# Reading a nanobody interface, mutation by mutation

The starting design is a nanobody against a DUF2284 domain-containing protein from Ancylomarina.

Target: MQAIVQPYISSHYQDKSIQIQTKEIELPIEAILPYLNPEEFNAYCQTGCENFSKKWTCPPHCPSFTAYAADHTHIKLILYKTNCDQFSFIDSEERVLTAYNFAKDLLQQNLRKAEAETERFIGPNSCEICTICKAASADACHLPHLIRYNLVAFGFNVSKIMEDLFQHQLEWAKAGQVPKHVSSVGAILLKK

Starting design: EVQLQASGGGLVQAGGSLRLSCAASGRLFRRNSFAWFRQAPGKEREFVTAIHRSGGGTSYTDSVKGRFTISRDNAKNTVYLEMNSLKPEDTAVYYCATGRPGAEDSPMGAIAYFYWGQGTQVTVSS

Computed backbone of the complex, before any changes:
Amino acid sequence: MQAIVQPYISSHYQDKSIQIQTKEIELPIEAILPYLNPEEFNAYCQTGCENFSKKWTCPPHCPSFTAYAADHTHIKLILYKTNCDQFSFIDSEERVLTAYNFAKDLLQQNLRKAEAETERFIGPNSCEICTICKAASADACHLPHLIRYNLVAFGFNVSKIMEDLFQHQLEWAKAGQVPKHVSSVGAILLKK
Amino acid sequence: EVQLQASGGGLVQAGGSLRLSCAASGRLFRRNSFAWFRQAPGKEREFVTAIHRSGGGTSYTDSVKGRFTISRDNAKNTVYLEMNSLKPEDTAVYYCATGRPGAEDSPMGAIAYFYWGQGTQVTVSS
């Protein structure tokens, strides 16, 4: 099954209009489970993750995907892709990362805005609502209705999802070259 | 411009040791995380190990835990991979890569490593 290319969207970085290519694919939840390995992916966060134990949406606090998705039947995966050349006004050493974070942040924002009451999004980012999450001080979240989780925290192999479902080959930079495009993936859980 | 140069590969007998180096140029060394990936003949590239830009966080694929150690030397702008107790299954081209994966990016996934060096061949004979 192949992702459907959607029209470009645009948004602003500072005073520049940035074009984002979008792709979507909708699947039964059972079809995404082969990409889920929470024991393998979550173990890495314990040893190197900046947010380990510091956000209610990060390990060890993240719930299992199967429990989180129990009341939903389908998942719509959404990919944002952007050309790094649009960020030519950014210093070349920061350009790729800037483009990547822009695409991730925009996707997260648009998922929050578009989520219907019966839906739940799963972002490319951890929860972004608070500057310092209450988990850092072992306090209960004061905004529990706004908590949303991310694909990597649940244990999804996002690189494999991009390759298999979006036919996205990662641009391997040869020595002395940089990737021309960056991409990010999020999802919406659906009741059908 | 970020450039990565991996070196230190070679031929070694099973049970032996090698030290790989990845020298980085540019201003971003201290701000970046580093990873080693490897690709054996006929196989897909696979994650080996990563070291966080803070210098404290490391991760390893299960098949190399206890045998391989990643480290970084900020004064020399160099990342090292110490490989001990080498097995024929470790035979591969080893690539160093750098980027700035966030907390929501798996260090196992290549998607957050934007810059890649030339590979260095490691061959472990039985």

Numbering runs sequentially along each chain, without an antibody scheme. All structures and effects on binding are computed, and none has been tested experimentally.

The binder's CDR1 arginines pair with the target's Asp91, Glu93 and Glu94, while CDR2 meets its Tyr44, Thr47 and Glu50. CDR3 stretches from the target's Phe41 across Tyr100 and Lys104 to Met162, and the framework rests against its Trp172.

## 1. L28F and T58V

Do L28F and T58V compromise recognition of the target?

Result: Yes, predicted recognition suffers badly. Originally, binder Leu28 in CDR1 leans on target Glu93, and Thr58 in CDR2 makes a backbone hydrogen bond to target Thr47. The variant cannot be placed reliably, so contacts offer no explanation.

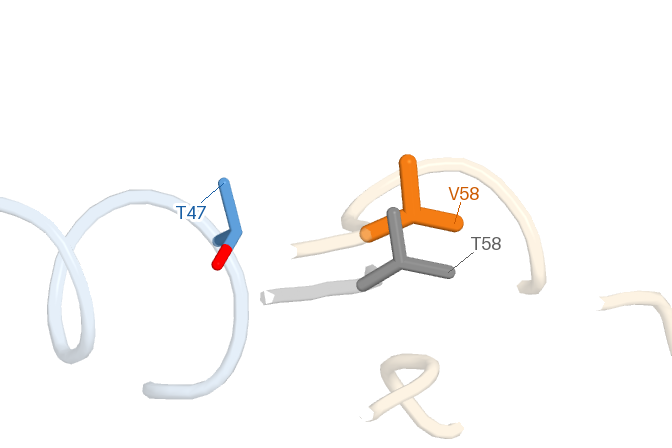
T58V beside target Thr47, with the old side chain gray, the new one orange and target residues blue. Only one of the repeated predictions is pictured each time, with dashes for its possible hydrogen bonds; the text goes by what most predictions agree on, which may be fewer bonds.

## 2. L28T and G109Q

Suppose L28T and G109Q are introduced. What happens to binding?

Result: It likely improves, making this the best design so far. In CDR3, Gly109 only grazes target Ser159. Glutamine reaches target Asn157 and hydrogen-bonds to the backbone of Phe156 and Val158, plausibly satisfying exposed polar groups. Binder Thr28 makes little contact, but neighboring Arg27 gains a backbone hydrogen bond to target Glu93.

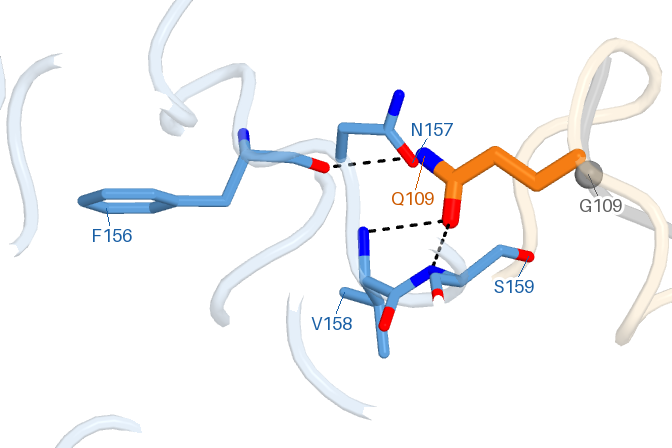
G109Q with target Phe156, Asn157, Val158 and Ser159.

## 3. E104G and F114D

Would the binder bind better or worse after E104G and F114D?

Result: Far worse, by prediction, with no dependable placement. Both mutations lie in CDR3, where Glu104 forms a salt bridge with target Lys104 and Phe114 nestles among target Val96, Leu97, Tyr100 and Val182. Putting charged aspartate into that greasy patch is probably costly.

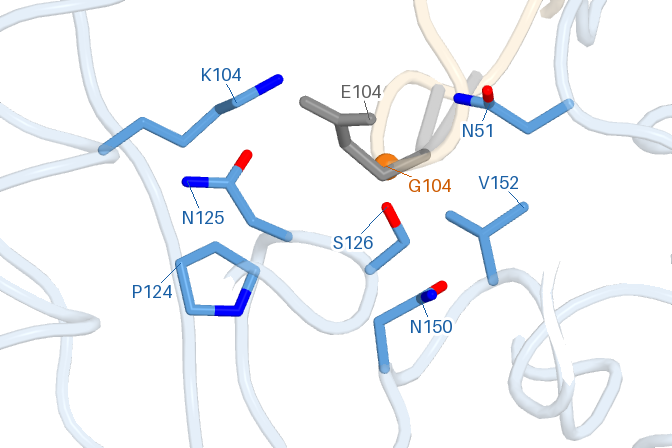
E104G with target Lys104, Asn125 and their neighbors.

## 4. R27P and Q109N

In your opinion, do R27P and Q109N push affinity up or down?

Result: Down, in the model. Proline gives up binder Arg27's salt bridges to target Asp91 and Glu93. Asparagine, one carbon shorter than glutamine, loses the hydrogen bonds to the target's Phe156 and Val158 backbone, suggesting that reach matters.

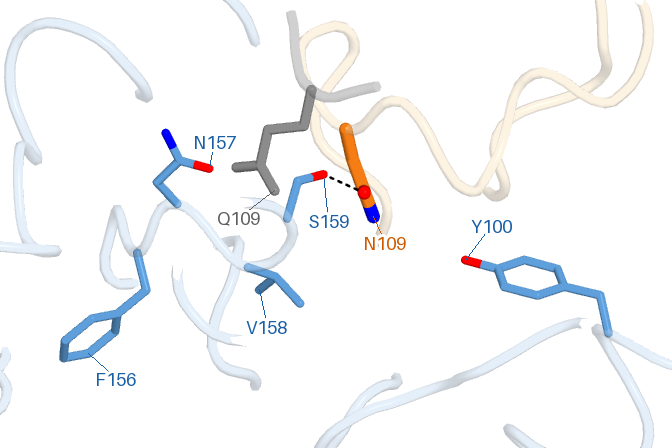
Q109N near target Phe156 through Ser159.

## 5. E104P and M108G

Does the variant with E104P and M108G improve binding?

Result: No, it is a large predicted regression, with no trustworthy arrangement on the target. Proline cannot pair with target Lys104 and restricts the loop, while glycine removes the CDR3 methionine that lies against target Glu40 and Tyr44. Either could be responsible.

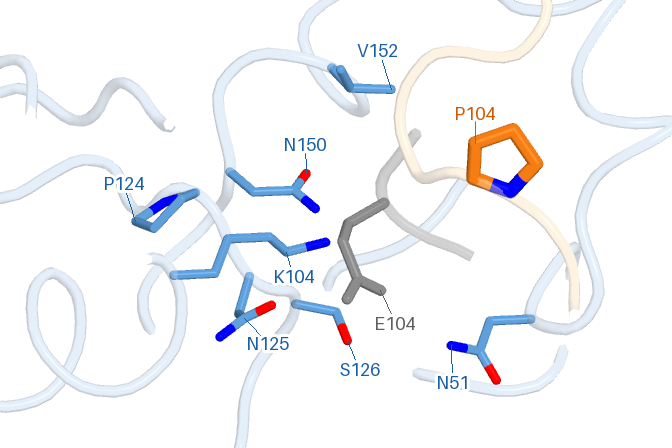
E104P, laid onto the earlier design's pose, near target Lys104 and Asn125.

## 6. I111L and Y115A

I111L and Y115A: good idea or bad idea for binding?

Result: Bad idea; predicted binding drops. In CDR3, Leu111 keeps isoleucine's contact with target Met162 but trades Leu170 for Tyr100, Val158 and Ser159. Alanine forfeits Tyr115's hold on target Val96 and Val178. Binder Phe114 also leaves target Leu97 and Tyr100, so the hydrophobic fit seems disturbed.

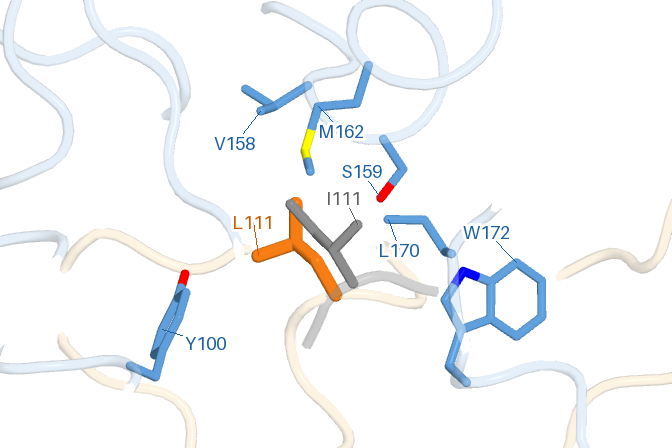
I111L among target Tyr100, Val158, Met162 and Leu170.

## 7. T28L and I111V

Do T28L and I111V compromise recognition?

Result: Yes, severely, according to the prediction. The restored Leu28 only brushes target Glu93, and binder Glu1 and Arg27 lose their backbone hydrogen bonds to it. Val111 reaches target Trp172 but lacks isoleucine's backbone hydrogen bond to Ser159. The blame cannot be divided.

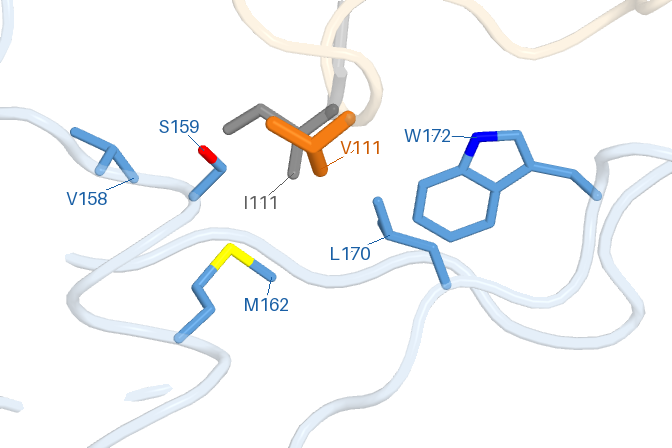
I111V with target Ser159, Met162, Leu170 and Trp172.

## 8. S59Q and E104Y

Suppose we introduce S59Q and E104Y. How does binding respond?

Result: It probably weakens. In CDR2, Gln59 stays against target Tyr44 but loses serine's hydrogen bond to Thr47. Binder Tyr104 exchanges the salt bridge with target Lys104 for contact with Ser126. A bulky ring may fit this largely polar site poorly.

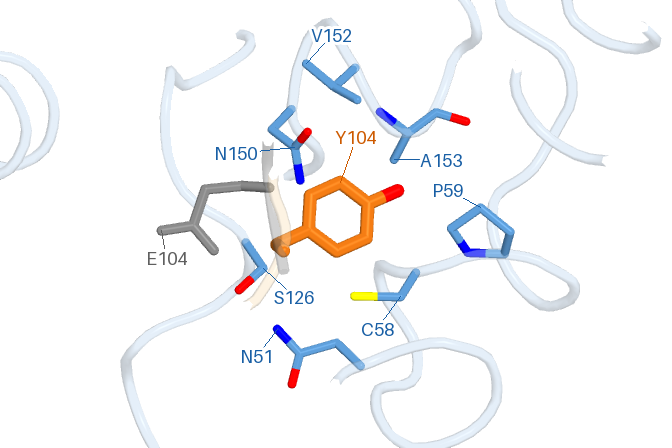
E104Y near target Asn51, Ser126 and Asn150.

## 9. R53N, M108N and F114W

Is binding better or worse after R53N, M108N and F114W?

Result: Neither; it should be similar, and the best design so far stands. In CDR2, Asn53 drops arginine's salt bridge to target Glu50. Asn108 retains methionine's contact with target Tyr44, and Trp114 covers target Val96, Leu97 and Tyr100 as phenylalanine does. Another aromatic seems acceptable, though gains and losses may cancel.

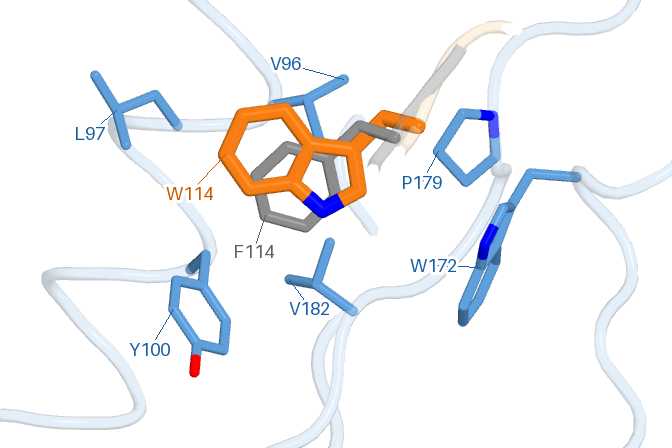
F114W against target Val96, Leu97, Tyr100 and Pro179.

## 10. E104G and I111V

Which way do you think E104G and I111V push affinity?

Result: Up, the model says, and this becomes the best design so far. Gly104 surrenders the salt bridge and merely skims the target around Asn125, while binder Asp105 and Ser106 settle against target Tyr100 and Val152. Perhaps glycine lets the loop sit closer. Val111 touches target Met162 and Trp172, this time keeping the Ser159 hydrogen bond. Both mutations appear in earlier setbacks, so their companions evidently matter.

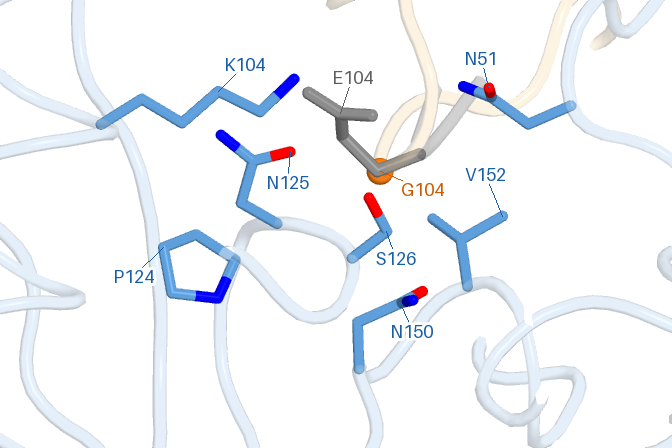
E104G beside target Lys104, Asn125 and Val152.

## 11. R100L, D105G and A112F

Do the CDR3 mutations R100L, D105G and A112F represent an improvement?

Result: Yes, a predicted improvement, and all are carried forward. Leu100 abandons arginine's salt bridge to target Glu94, and Gly105 loses aspartate's bonds to target Tyr100 and Lys104. Phe112, however, covers target Val152 and Val158, where alanine makes no lasting contact. Burying those valines may outweigh the polar losses, although no mutation is tested alone.

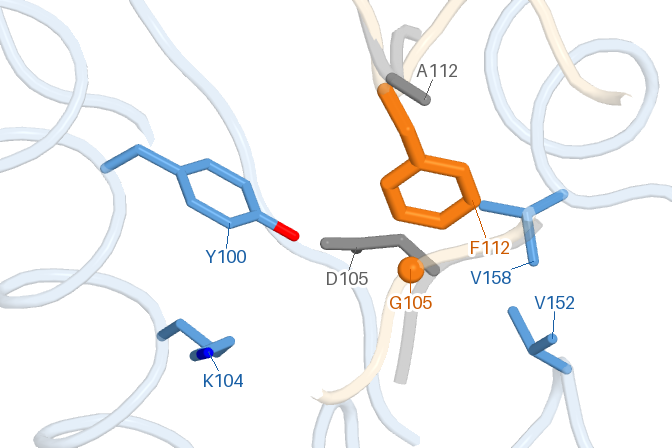
D105G and A112F with target Tyr100, Lys104, Val152 and Val158.

## 12. V111L and F112Y

V111L with F112Y: good idea or bad?

Result: Bad idea; modeled binding falls sharply. Leu111 gains target Val158 but loses valine's contacts with Leu170 and Trp172. Tyr112 keeps target Val152 but lets go of Val158. The added hydroxyl may suit this nonpolar surface poorly, or the two enlarged side chains may compete for room.

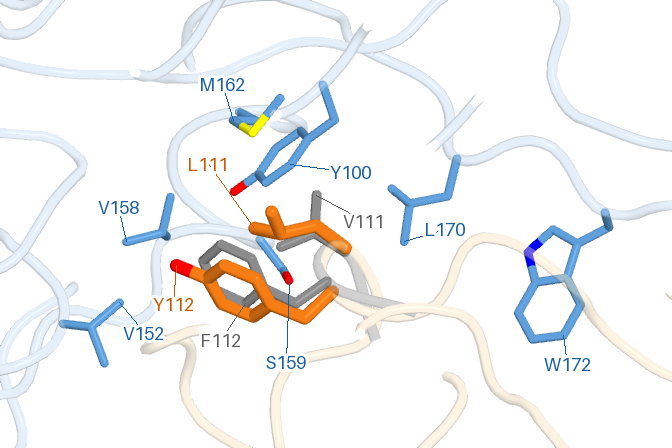
V111L and F112Y with target Val152, Val158, Leu170 and Trp172.

## 13. R53N and V111K

Do R53N and V111K compromise recognition?

Result: Yes, the predicted loss is large. Asn53 again gives up the salt bridge to target Glu50. Lys111 extends to target His168, losing the Trp172 contact and Ser159 hydrogen bond. Since design 9 tolerates R53N, the likelier culprit is lysine's charge beside target Met162 and Leu170.

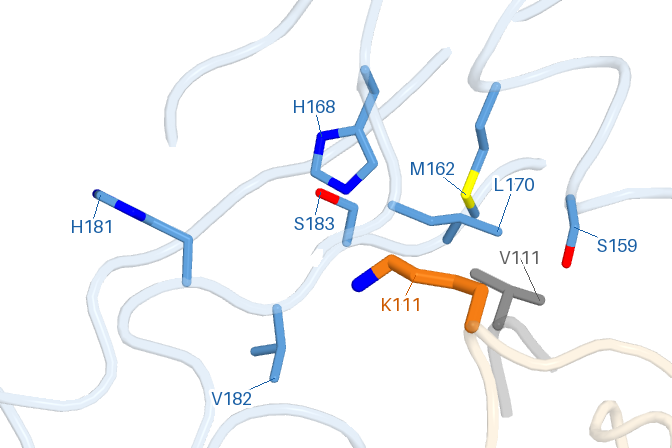
V111K near target Ser159, Met162, His168 and Leu170.

## 14. G102S and F114S

Suppose G102S and F114S go into CDR3. What happens?

Result: Binding probably weakens greatly, and no convincing complex emerges. Binder Gly102 hardly meets target Glu50, whereas Phe114 fills a broad patch including target Val96, Leu97, Tyr100 and Trp172. Small, polar serine presumably leaves it uncovered, though G102S could also distort the loop.

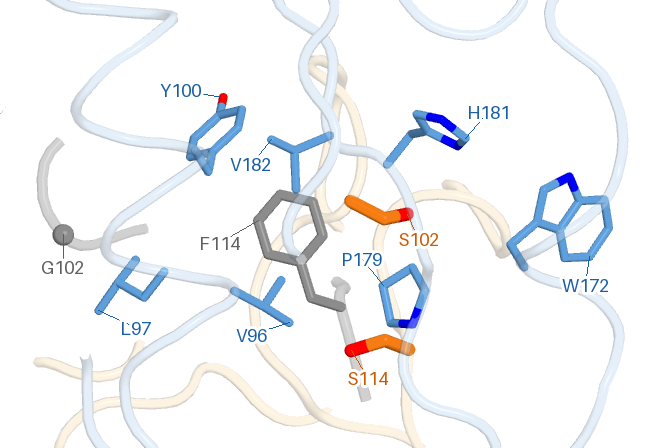
F114S and G102S, with target Val96, Leu97, Tyr100 and Trp172.

## 15. G104A, F112E and F114I

Would binding be better or worse after G104A, F112E and F114I?

Result: Much worse, apparently, with the computed placement left uncertain. Alanine adds bulk where binder Gly104 skims target Asn125, glutamate replaces the ring covering target Val152 and Val158 with a charge, and isoleucine removes the ring beside target Tyr100. Any of these might hurt.

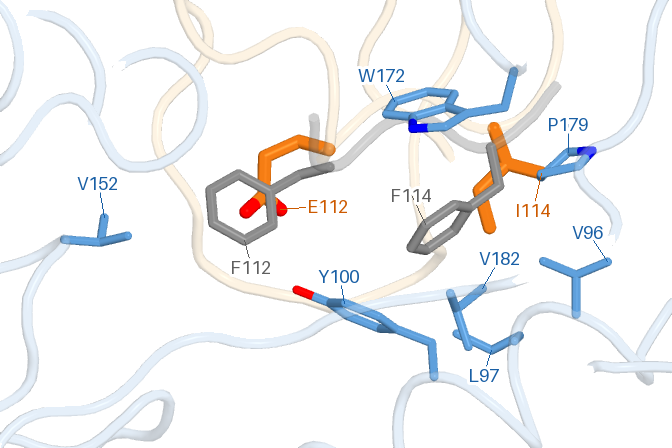
F114I and F112E with target Leu97, Tyr100, Val152 and Trp172.

## 16. M108L, A110Q and Y115L

What is your view: do M108L, A110Q and Y115L move affinity up or down?

Result: Far down, in the prediction. Leu108 keeps methionine's partners, target Glu40, Phe41 and Tyr44. Gln110 adds a backbone hydrogen bond to target Ser159 and touches Leu170, where alanine contributes little. Leu115 meets target Val178 in place of Val96. These contacts do not explain so large a drop.

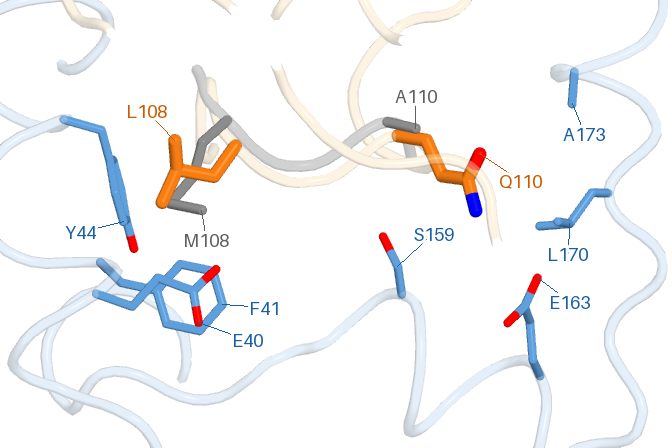
M108L and A110Q with target Phe41, Tyr44, Ser159 and Leu170.

## 17. P101R, A103Q and V111L

Does the variant with P101R, A103Q and V111L improve binding?

Result: No, it is a predicted regression. In CDR3, Arg101 trades proline's contact with target Tyr100 for Leu97 and a salt bridge to Glu94. Gln103 preserves the backbone hydrogen bond to target Lys104, and Leu111 keeps valine's contacts while adding target Val158. The cause is unclear, though every variant with Leu111 loses ground.

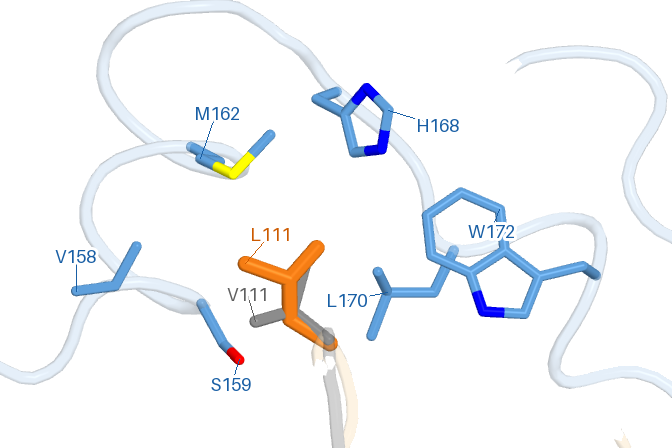
V111L among target Val158, Met162, Leu170 and Trp172.

## What this target wants

Design 11 is the best overall, carrying L28T, R100L, E104G, D105G, G109Q, I111V and A112F. Its modeled interface is confident, and it is predicted to bind far better than the start.

Final design: EVQLQASGGGLVQAGGSLRLSCAASGRTFRRNSFAWFRQAPGKEREFVTAIHRSGGGTSYTDSVKGRFTISRDNAKNTVYLEMNSLKPEDTAVYYCATGLPGAGGSPMQAVFYFYWGQGTQVTVSS

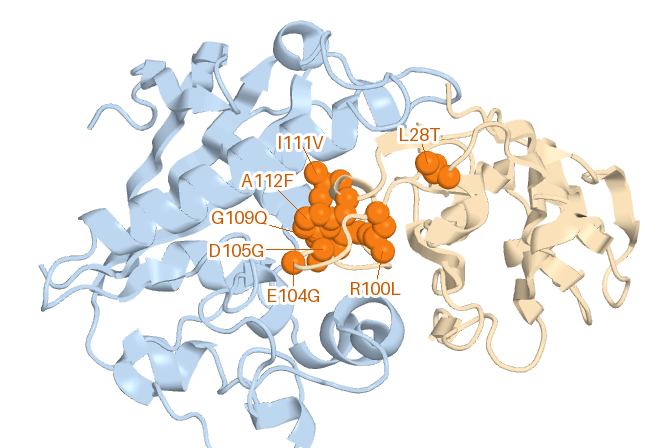
The final complex, target pale blue and binder pale orange, with side chains that differ from the start as orange spheres.

Because mutations come in groups, individual preferences remain inferences. The predictions favor a hydrophobic CDR3 core: an aromatic at binder position 114 against target Val96, Leu97 and Tyr100; phenylalanine at 112 over target Val152 and Val158; and valine or isoleucine at 111 beside target Met162.

Around that core, they favor binder Gln109, long enough to reach the target backbone at Phe156 and Val158, and glycines at 104 and 105. The best design also retains Met108 and Tyr115, with Thr28 beside an Arg27 that engages target Asp91 and Glu93.

They disfavor charges at binder positions 111, 112 and 114, leucine at 111, and loss of the ring at 114 or 115. Salt bridges from CDR3 appear expendable when the loop covers the target's nonpolar surface well.